The starting design is a 64-residue minibinder that lays one of its β-strands alongside a strand of its target, a DUF6292 family protein from Streptomyces.

Target sequence: MEPVLLDPPGSRSAPQGLPHWPYAQAVDDALTARSIPSGTVRAGHHGLERGLTSYMMLAWDVSRASGRGGIRLDWEERQGWYYALTGLNSYDVLLYTVVTALRTPVADPERVAAVAAELVRFRRVPDAEYREEWEGARDVRTAACEFRRSCLSWPFPAAGGRRRLQDGPDSWTICVLSSRRSTRIGSLC

Starting design: MRIMIHFPDGEVIVKTVTEEELEEIIREARRTAPISPVNSDSDPPPAYLEIIYEDGTIIYIPLN

Predicted complex (target, then binder):
């Protein structure tokens, strides 16, 4: 089975709003190489209240995981990896905690896949300590910093609502700014 | 098959679906599409998602 590319087709779905997309692709490739691709991948960014940080989520429903429930791996740009054990409904979170085996936020995709394999098969994190950082981690951090900088220079209203009926993907990939007043965004980098 | 769903806020969802599941996703999205965006002066702008297939085909599905 040939791996499925995650690159968005064409420039209209450009990954400029997803500076971490190459990491998601690398993790997906590692999972596919182990024959455990997730059923769902989500990727996005939080709003100003969380410093415009990037996230991703990988989900295996009950059809893809052992036992009577699903598995989820969550990634937060600054904090790293978390996992969830879910029930039959993927929104029914039974356990949610840090992946202790992954010791760096931008962990090596093969190590993430090794953790995923244990979770999918045995519903547990391996008793291990993986410290390898992905070779592209610096590029991801740089791209995320540039993304946040470009978002804050955009002249749109803070609420982030769109009132134009536009068909251009560029117009919707710009940050949706929260109306919540953030007194501190933290470091953009 | 894998589909890619783009949301107006920049989130992307990649999902592995069967043809039957995709038809149901499209059918459900169309059932919840706004009938009329204005019963009076109520706002909101319609939300849309974009589904971009691996072959470049794009389907726009309005949300609520």
């Amino acid at each position: 089975m040939e791996p499925v590319l995650l690159d968005p087709p064409g420039s209209r779905s450009a990954p400029q709003g997803l500076p971490h997309w190459p990491y998601a692709q690398a993790v997906d490739d590692a999972l596919t190489a182990r024959s455990i691709p997730s059923g769902t991948v989500r990727a996005g960014h939080h709003g100003l209240e969380r410093g415009l940080t990037s996230y991703m989520m990988l989900a295996w429903d009950v059809s893809r995981a052992s036992g009577r429930g699903g598995i989820r791996l969550d990634w937060e740009e600054r904090q790293g990896w978390y996992y969830a054990l879910t029930g039959l409904n993927s929104y029914d979170v039974l356990l949610y905690t840090v992946v202790t085996a992954l010791r760096t936020p931008v962990a090596d995709p093969e190590r993430v896949a090794a953790v995923a394999a244990e979770l999918v098969r045995f519903r547990r994190v391996p008793d291990a300590e993986y410290r390898e950082e992905w070779e592209g981690a610096r590029d991801v951090r740089t791209a995320a910093c540039e993304f946040r900088r470009s978002c804050l220079s955009w002249p749109f209203p803070a609420a982030g609502g769109r009132r134009r009926l536009q068909d251009g993907p560029d117009s919707w990939t710009i940050c949706v700014l929260s109306s919540r007043r953030s007194t501190r965004i933290g470091s953009l980098c | 098959m894998r589909i890619m769903i783009h949301f107006p806020d920049g989130e992307v969802i990649v999902k592995t679906v069967t043809e039957e599941e995709l038809e149901e996703i499209i059918r459900e999205a169309r059932r919840t599409a706004p009938i009329s965006p204005v019963n009076s002066d109520s706002d909101p702008p319609p939300a849309y998602l974009e589904i971009i297939y691996e072959d470049g085909t794009i389907i726009y599905i309005p949300l609520n």

All structures and changes in binding described here come from computation, not from experiment.

On the binder's second strand, Val12, Val14 and Thr16 form backbone hydrogen bonds with target Ala43, Val41 and Gly39, respectively. Binder Met4, Val12 and Val14 gather around target Trp21, and Val12 also meets target Leu18. Binder Ile13 rests against target Arg42, while binder Glu11 forms a salt bridge with that arginine and a hydrogen bond with target Tyr55. Further out, binder Arg2 pairs with target Asp28, binder Asp9 hydrogen-bonds to the backbone of target His45, and binder Ile52 lies against target Pro9.

## Mutant 1: R30E

What follows when R30E reverses a charge in the binder's first helix?

Prediction: Computed binding stays about the same, and the starting design is retained. Neither arginine nor glutamate makes lasting contact with the target, which probably explains the tolerance. The pose shifts and brings binder His6 against target Pro9, without a clear benefit.

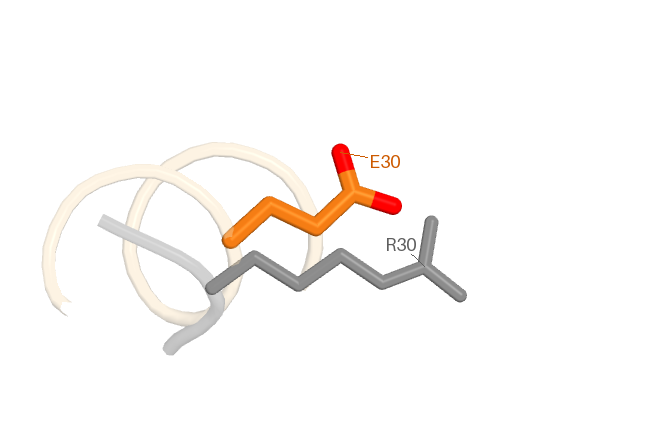
R30E, with the old binder overlaid on the new pose, the old side chain gray and the new one orange; target residues, blue in close-ups, are too distant to appear here. Only one of the repeated predictions is pictured each time, with dashes for its possible hydrogen bonds; only those that persist from model to model count as bonds in the text.

## Mutant 2: D43I

How does the complex respond to D43I, which makes an acidic binder loop residue hydrophobic?

Prediction: Its modelled stability hardly changes, so the substitution is dropped. A hydrophobic side chain generally helps when it has a surface to bury against. Although the binder shifts, isoleucine finds no steady partner on the target, and the aspartate has none either.

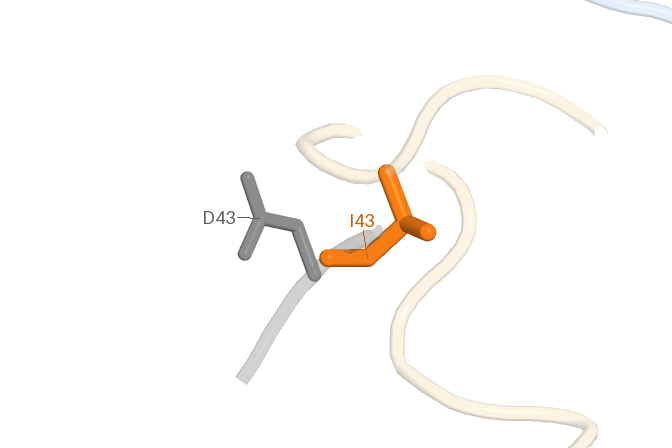
D43I, with the old binder superimposed on the new pose and no target residue near enough to draw.

## Mutant 3: T16Q

T16Q lengthens a polar side chain on the binder's pairing strand. What is the effect?

Prediction: Computed binding is essentially level, and Thr16 stays. In a shifted pose, glutamine preserves the backbone hydrogen bond to target Gly39 and adds packing against target Gly39 and Arg64. These additions seem to be worth little, perhaps because holding a flexible side chain still has its own cost.

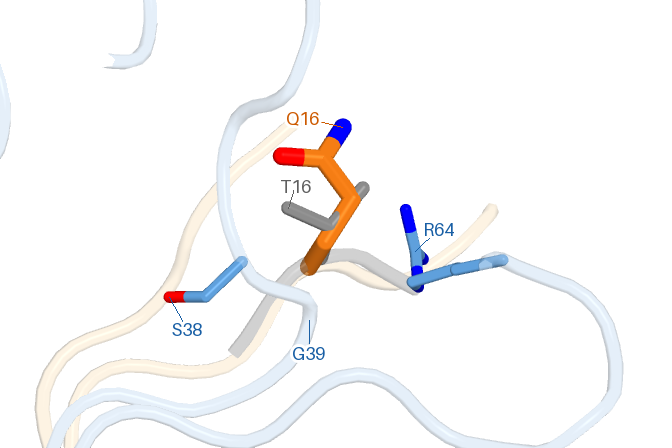
T16Q beside target Ser38, Gly39 and Arg64.

## Mutant 4: I13Y

What does I13Y, an aromatic substitution in the middle of the same strand, do?

Prediction: Computed binding goes down sharply, and the mutant is discarded. Binder Ile13 lies against target Arg42, but the tyrosine mutant cannot be placed reliably, so its contacts are uncertain. Isoleucine favors strands and suits the hydrocarbon stem of arginine, whereas the larger ring may not fit between its neighbors.

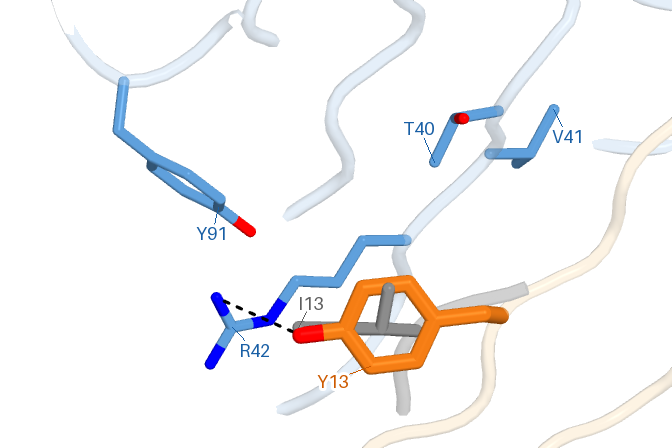
I13Y with target Thr40, Val41, Arg42 and Tyr91.

## Mutant 5: G56V

Does adding a side chain to the binder's fifth strand with G56V matter?

Prediction: The substitution is expected to be roughly neutral and is not kept. Neither glycine nor valine engages the target. As the pose shifts, binder Val14 loses its packing against target Trp21, with no evident penalty.

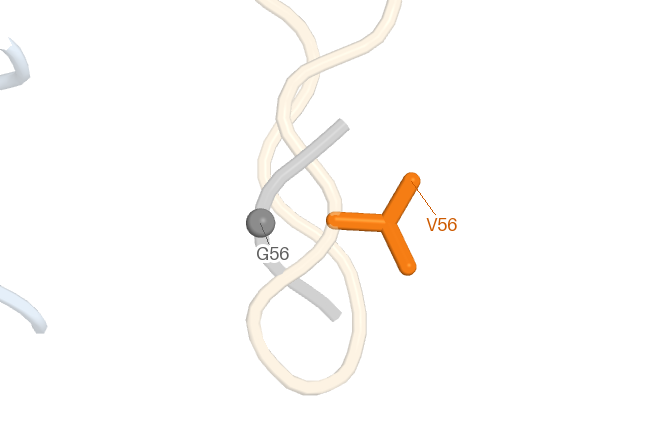
G56V, with the old binder laid over the new pose and no target residue within drawing range.

## Mutant 6: H6I

What happens when H6I replaces a histidine in the binder's first strand?

Prediction: Computed binding goes up, making this the best design so far. Histidine has no stable contact, while isoleucine settles against target Pro9. A nonpolar, strand-favoring side chain plausibly suits this site beside a proline ring. The gain comes despite a shift that separates binder Met4 from target Trp21.

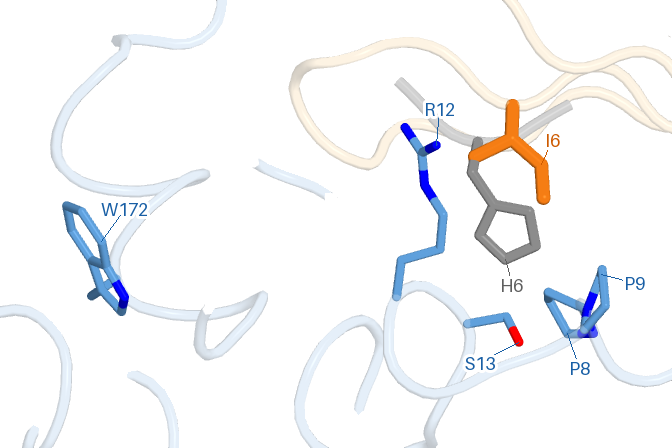
H6I among target Pro8, Pro9, Arg12, Ser13 and Trp172.

## Mutant 7: S40D

With Ile6 carried forward, how does S40D in a binder loop fare?

Prediction: It leaves computed binding much as it is, and Ser40 is retained. The pose moves, but neither serine nor aspartate holds a contact with the target, so the added charge appears to have no dependable partner.

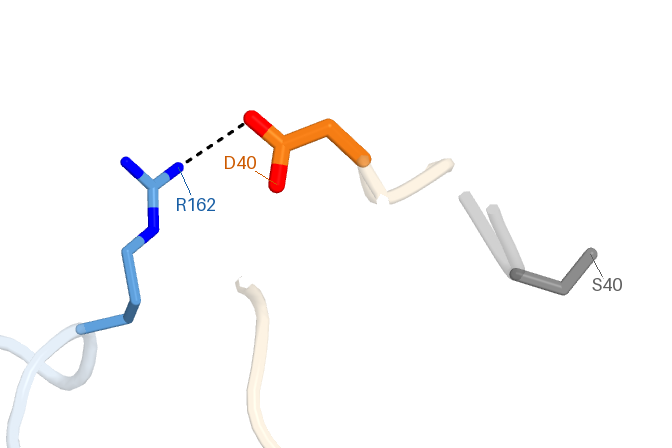
S40D and target Arg162, with the old binder overlaid on the new pose.

## Mutant 8: P46K

P46K exchanges a rigid binder loop residue for a flexible, positive one. What results?

Prediction: The complex is predicted to be about as stable as before, so the substitution is set aside. Position 46 makes no persistent target contact in either form. In the shifted pose, binder Asp9 meets target Leu177 and forms a salt bridge with target Arg181, yet these contacts bring no clear gain.

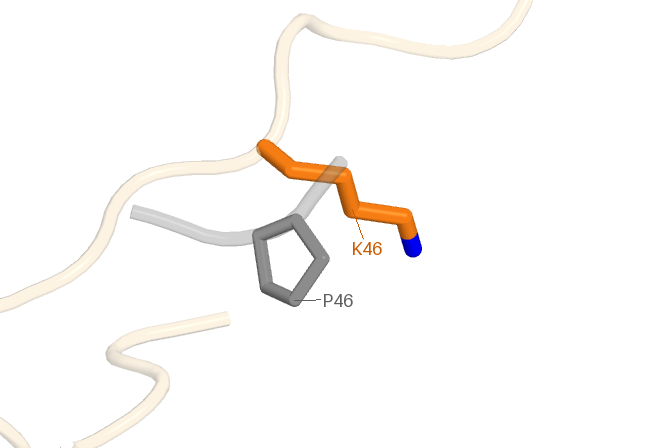
P46K, with no target residue close enough to show.

## Mutant 9: E11D

What comes of E11D, which keeps a negative charge on the binder's pairing strand but shortens its reach?

Prediction: Computed binding goes down, and Glu11 stays. Aspartate retains the salt bridge to target Arg42 and the hydrogen bond to target Tyr55, but lacks the packing against Arg42 that glutamate has in the best design so far. Length therefore seems to matter even when the charge is preserved. Binder Met4 regains target Trp21 as the pose shifts, without making up the difference.

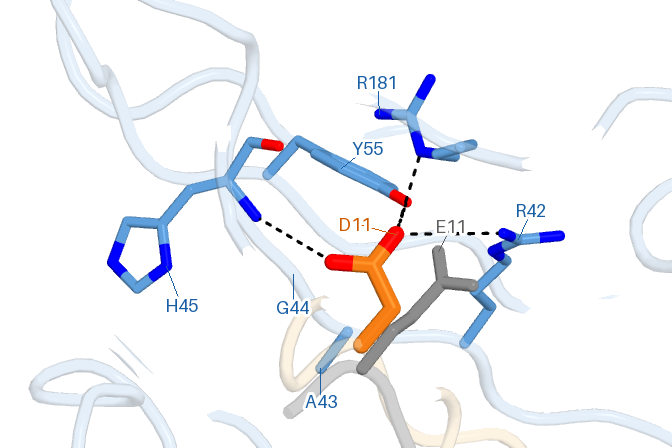
E11D with target Arg42, Ala43, Gly44, His45, Tyr55 and Arg181.

## Mutant 10: E11V and K15H

How do E11V and K15H, both on the binder's second strand, act together?

Prediction: The pair is predicted to destabilize the complex and is dropped. Valine still lies against target Arg42 but cannot form the salt bridge or the hydrogen bond to target Tyr55. Binder His15 keeps the lysine's hydrogen bond to target Thr40, and a shift brings binder Thr16 against target Arg64.

The lost polar contacts are the likelier cause, although neither substitution is tested alone. Taken with E11D, this suggests that position 11 benefits from both the length and the charge of glutamate.

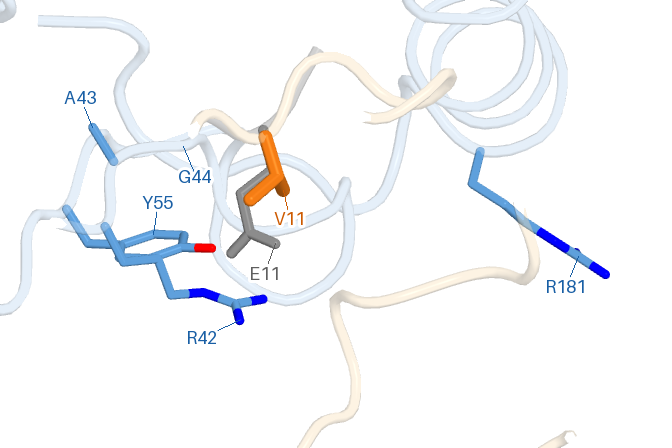
E11V with target Arg42, Ala43, Gly44, Tyr55 and Arg181.

## Mutant 11: M4Q and L49F

What is the outcome of M4Q in the binder's first strand combined with L49F in its fourth?

Prediction: Computed binding goes down, so neither is kept. Binder Met4 nestles against target Leu6 and Pro8. In a shifted pose, glutamine still touches Leu6 and hydrogen-bonds to its backbone, but loses Pro8. This nonpolar patch may prefer methionine. Position 49 has no steady target contact either way, though the bulkier phenylalanine could disturb the binder's own fold.

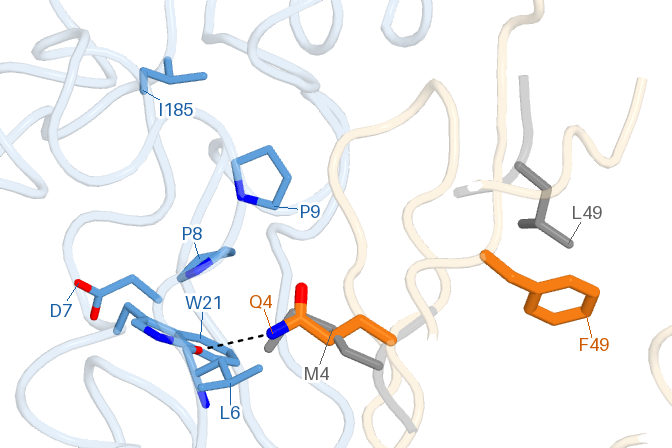
M4Q and L49F with target Leu6, Asp7, Pro8, Pro9, Trp21 and Ile185.

## Mutant 12: F7K and A47R

F7K and A47R add positive charges to the binder's first and fourth strands. How does the complex respond?

Prediction: Together they are predicted to stabilize it, and both join H6I in the best design so far. Neither position holds a target contact before or after, so direct contacts do not explain the gain.

The effect may come through the shifted pose. Binder Tyr48 and Tyr60 now lie against target Pro9 in place of binder Ile52, and aromatic rings are often good partners for proline. Meanwhile, binder Lys15 loses its hydrogen bond to target Thr40. The contributions of the two substitutions cannot be separated.

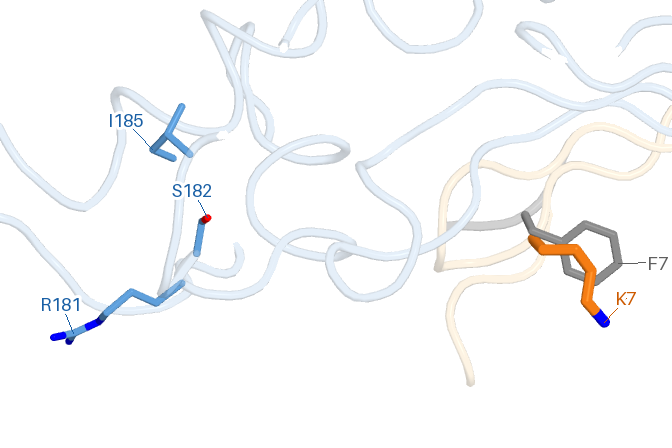
F7K with target Arg181, Ser182 and Ile185.

## Mutant 13: R2N and Y60K

What do R2N in the binder's first strand and Y60K in its fifth do to this design?

Prediction: They are predicted to destabilize the complex severely and are discarded. Asparagine gives up the salt bridge between binder Arg2 and target Asp28, instead hydrogen-bonding to the backbone of target Val4. Lysine loses the tyrosine's packing against target Pro9 and only grazes target Leu6. The binder adopts a different pose, suggesting that one or both original residues help to anchor it.

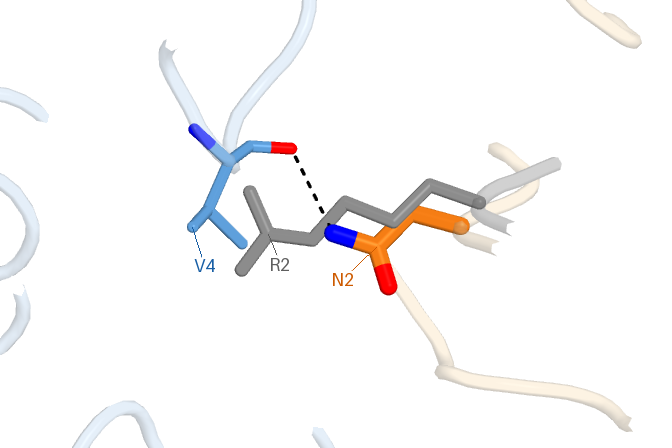
R2N and target Val4, with the old binder superimposed on the new pose.

## Mutant 14: P46K

How does P46K fare in the binder carrying Ile6, Lys7 and Arg47?

Prediction: Computed binding goes up, and this becomes the best design so far. Proline has no lasting contact, whereas lysine brushes target Glu2 and Asp7, acidic residues that may attract it. With the accompanying shift, binder Met4 meets target Leu6, binder Val38 meets target Pro9, and binder Tyr48 hydrogen-bonds to the backbone of target Asp7.

The same substitution is neutral in mutant 8. F7K and A47R may have positioned the loop where a lysine can be useful.

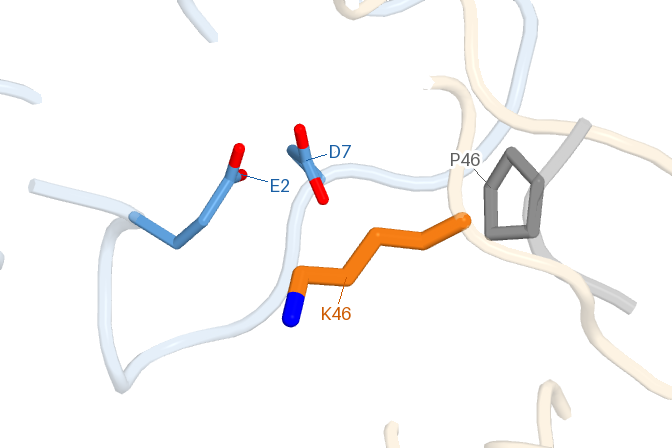
P46K with target Glu2 and Asp7.

## Mutant 15: I6L

Does I6L, which moves the branch point of a binder side chain, make a difference?

Prediction: There is little change in computed binding, and Ile6 is retained. In the best design so far, isoleucine lies against target Pro169, while leucine has no steady contact. That particular contact therefore seems dispensable.

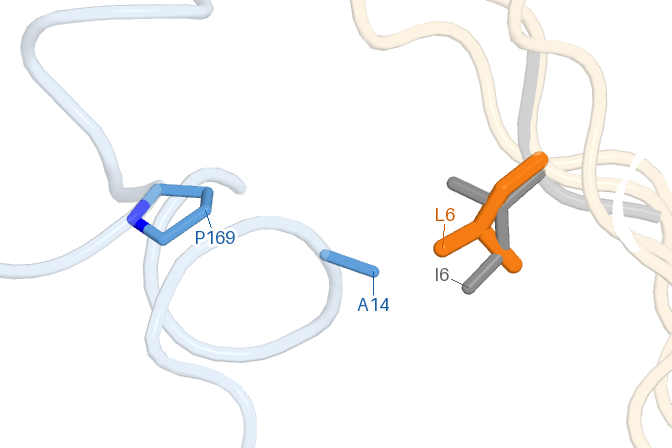
I6L with target Ala14 and Pro169.

## Mutant 16: E54K

What does the charge reversal E54K do in a binder loop?

Prediction: It is predicted neither to stabilize nor to destabilize the complex appreciably, and it is not carried forward. Neither residue engages the target, which suggests that extra positive charge is not helpful at just any position.

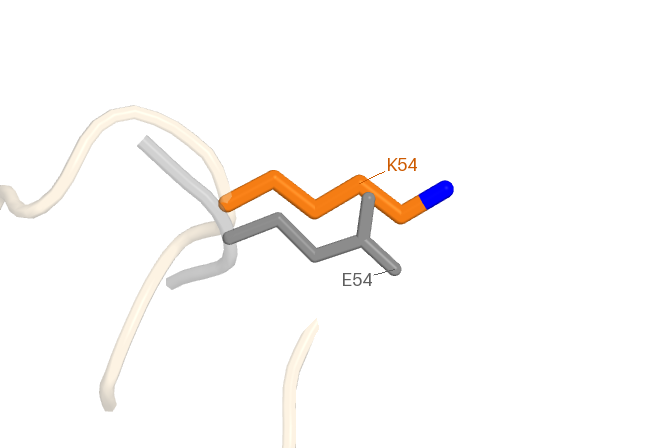
E54K, with no target residue near enough to appear.

## Mutant 17: D9S

D9S removes a negative charge from the loop before the binder's pairing strand. What follows?

Prediction: Computed binding holds about steady, so Asp9 stays. Aspartate only skims target Ile174 and Leu177, and serine has a similarly faint contact with target Asp170, consistent with a peripheral position. Binder Lys46 gains a salt bridge with target Asp7, but no net advantage emerges.

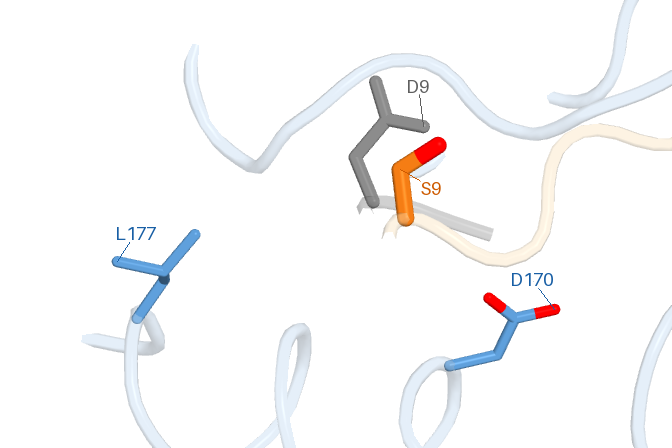
D9S with target Asp170 and Leu177.

## Mutant 18: I3Q

What happens when I3Q makes a hydrophobic position in the binder's first strand polar?

Prediction: Computed binding goes down steeply, and Ile3 is kept. Isoleucine makes only glancing contact with target Leu6 and glutamine has no steady contact, a difference that seems too small to explain the result. However, the pose shifts: binder Val38 leaves target Pro9, and binder Tyr48 loses both its packing and its hydrogen bond with target Asp7. Ile3 may support the fold that presents those residues.

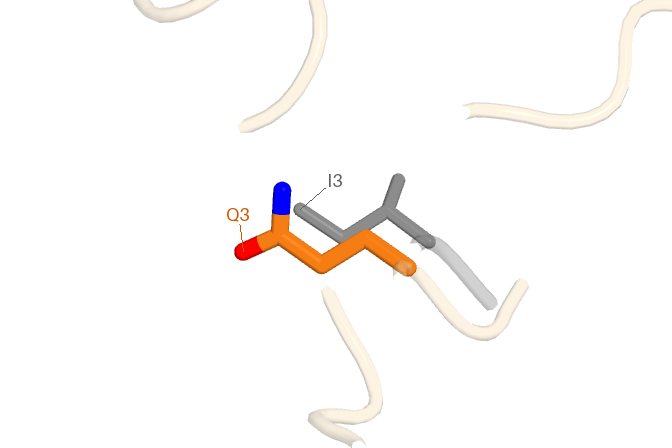
I3Q, with the old binder laid over the new pose and no target residue close enough to draw.

## What the target favors

The best design overall is mutant 14, which carries H6I, F7K, P46K and A47R. Its computed binding is far above that of the starting design.

Final design: MRIMIIKPDGEVIVKTVTEEELEEIIREARRTAPISPVNSDSDPPKRYLEIIYEDGTIIYIPLN

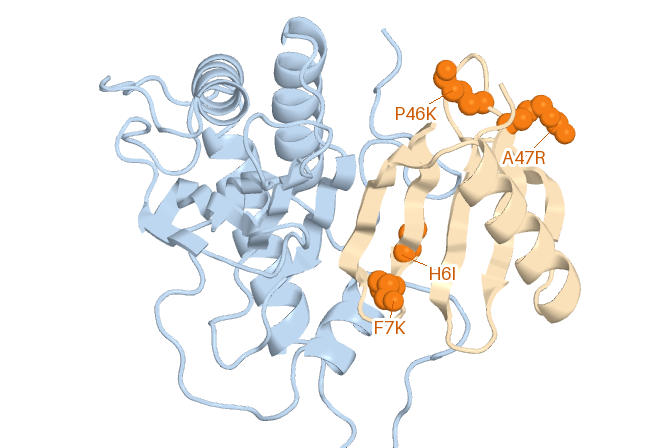
The whole final complex, with the target pale blue, the binder pale orange and the side chains that differ from the start as orange spheres.

The final interface is modelled with confidence, and the predictions favor preserving its central strand, where binder Val12, Val14 and Thr16 pair with the backbone of target Ala43, Val41 and Gly39. Compact hydrophobic side chains suit positions 12 to 14: the valines cover target Trp21, Leu18 and Leu5, while Ile13 lies against target Arg42. Position 11 appears to need the reach and charge of glutamate for target Arg42 and Tyr55.

The predictions also favor nonpolar and aromatic cover for the target's N-terminal loop, from Leu6 to Pro9, supplied by binder Met4, Val38, Tyr48, Tyr60 and Pro62. Binder Ile6 is preferred to histidine, with leucine about as good in the final design. Polar partners complete the interface: binder Arg2 pairs with target Asp28, binder Ser42 and Tyr48 hydrogen-bond to target Asp7, and binder Lys46 sits near target Glu2 and Asp7, helping once binder Lys7 and Arg47 are present.

The substitutions most strongly disfavored are tyrosine at binder position 13, glutamine at the apparently supporting position 3, and the joint loss of Arg2 and Tyr60. The predictions also argue against shortening Glu11, and against the combinations that remove its charge or make Met4 polar.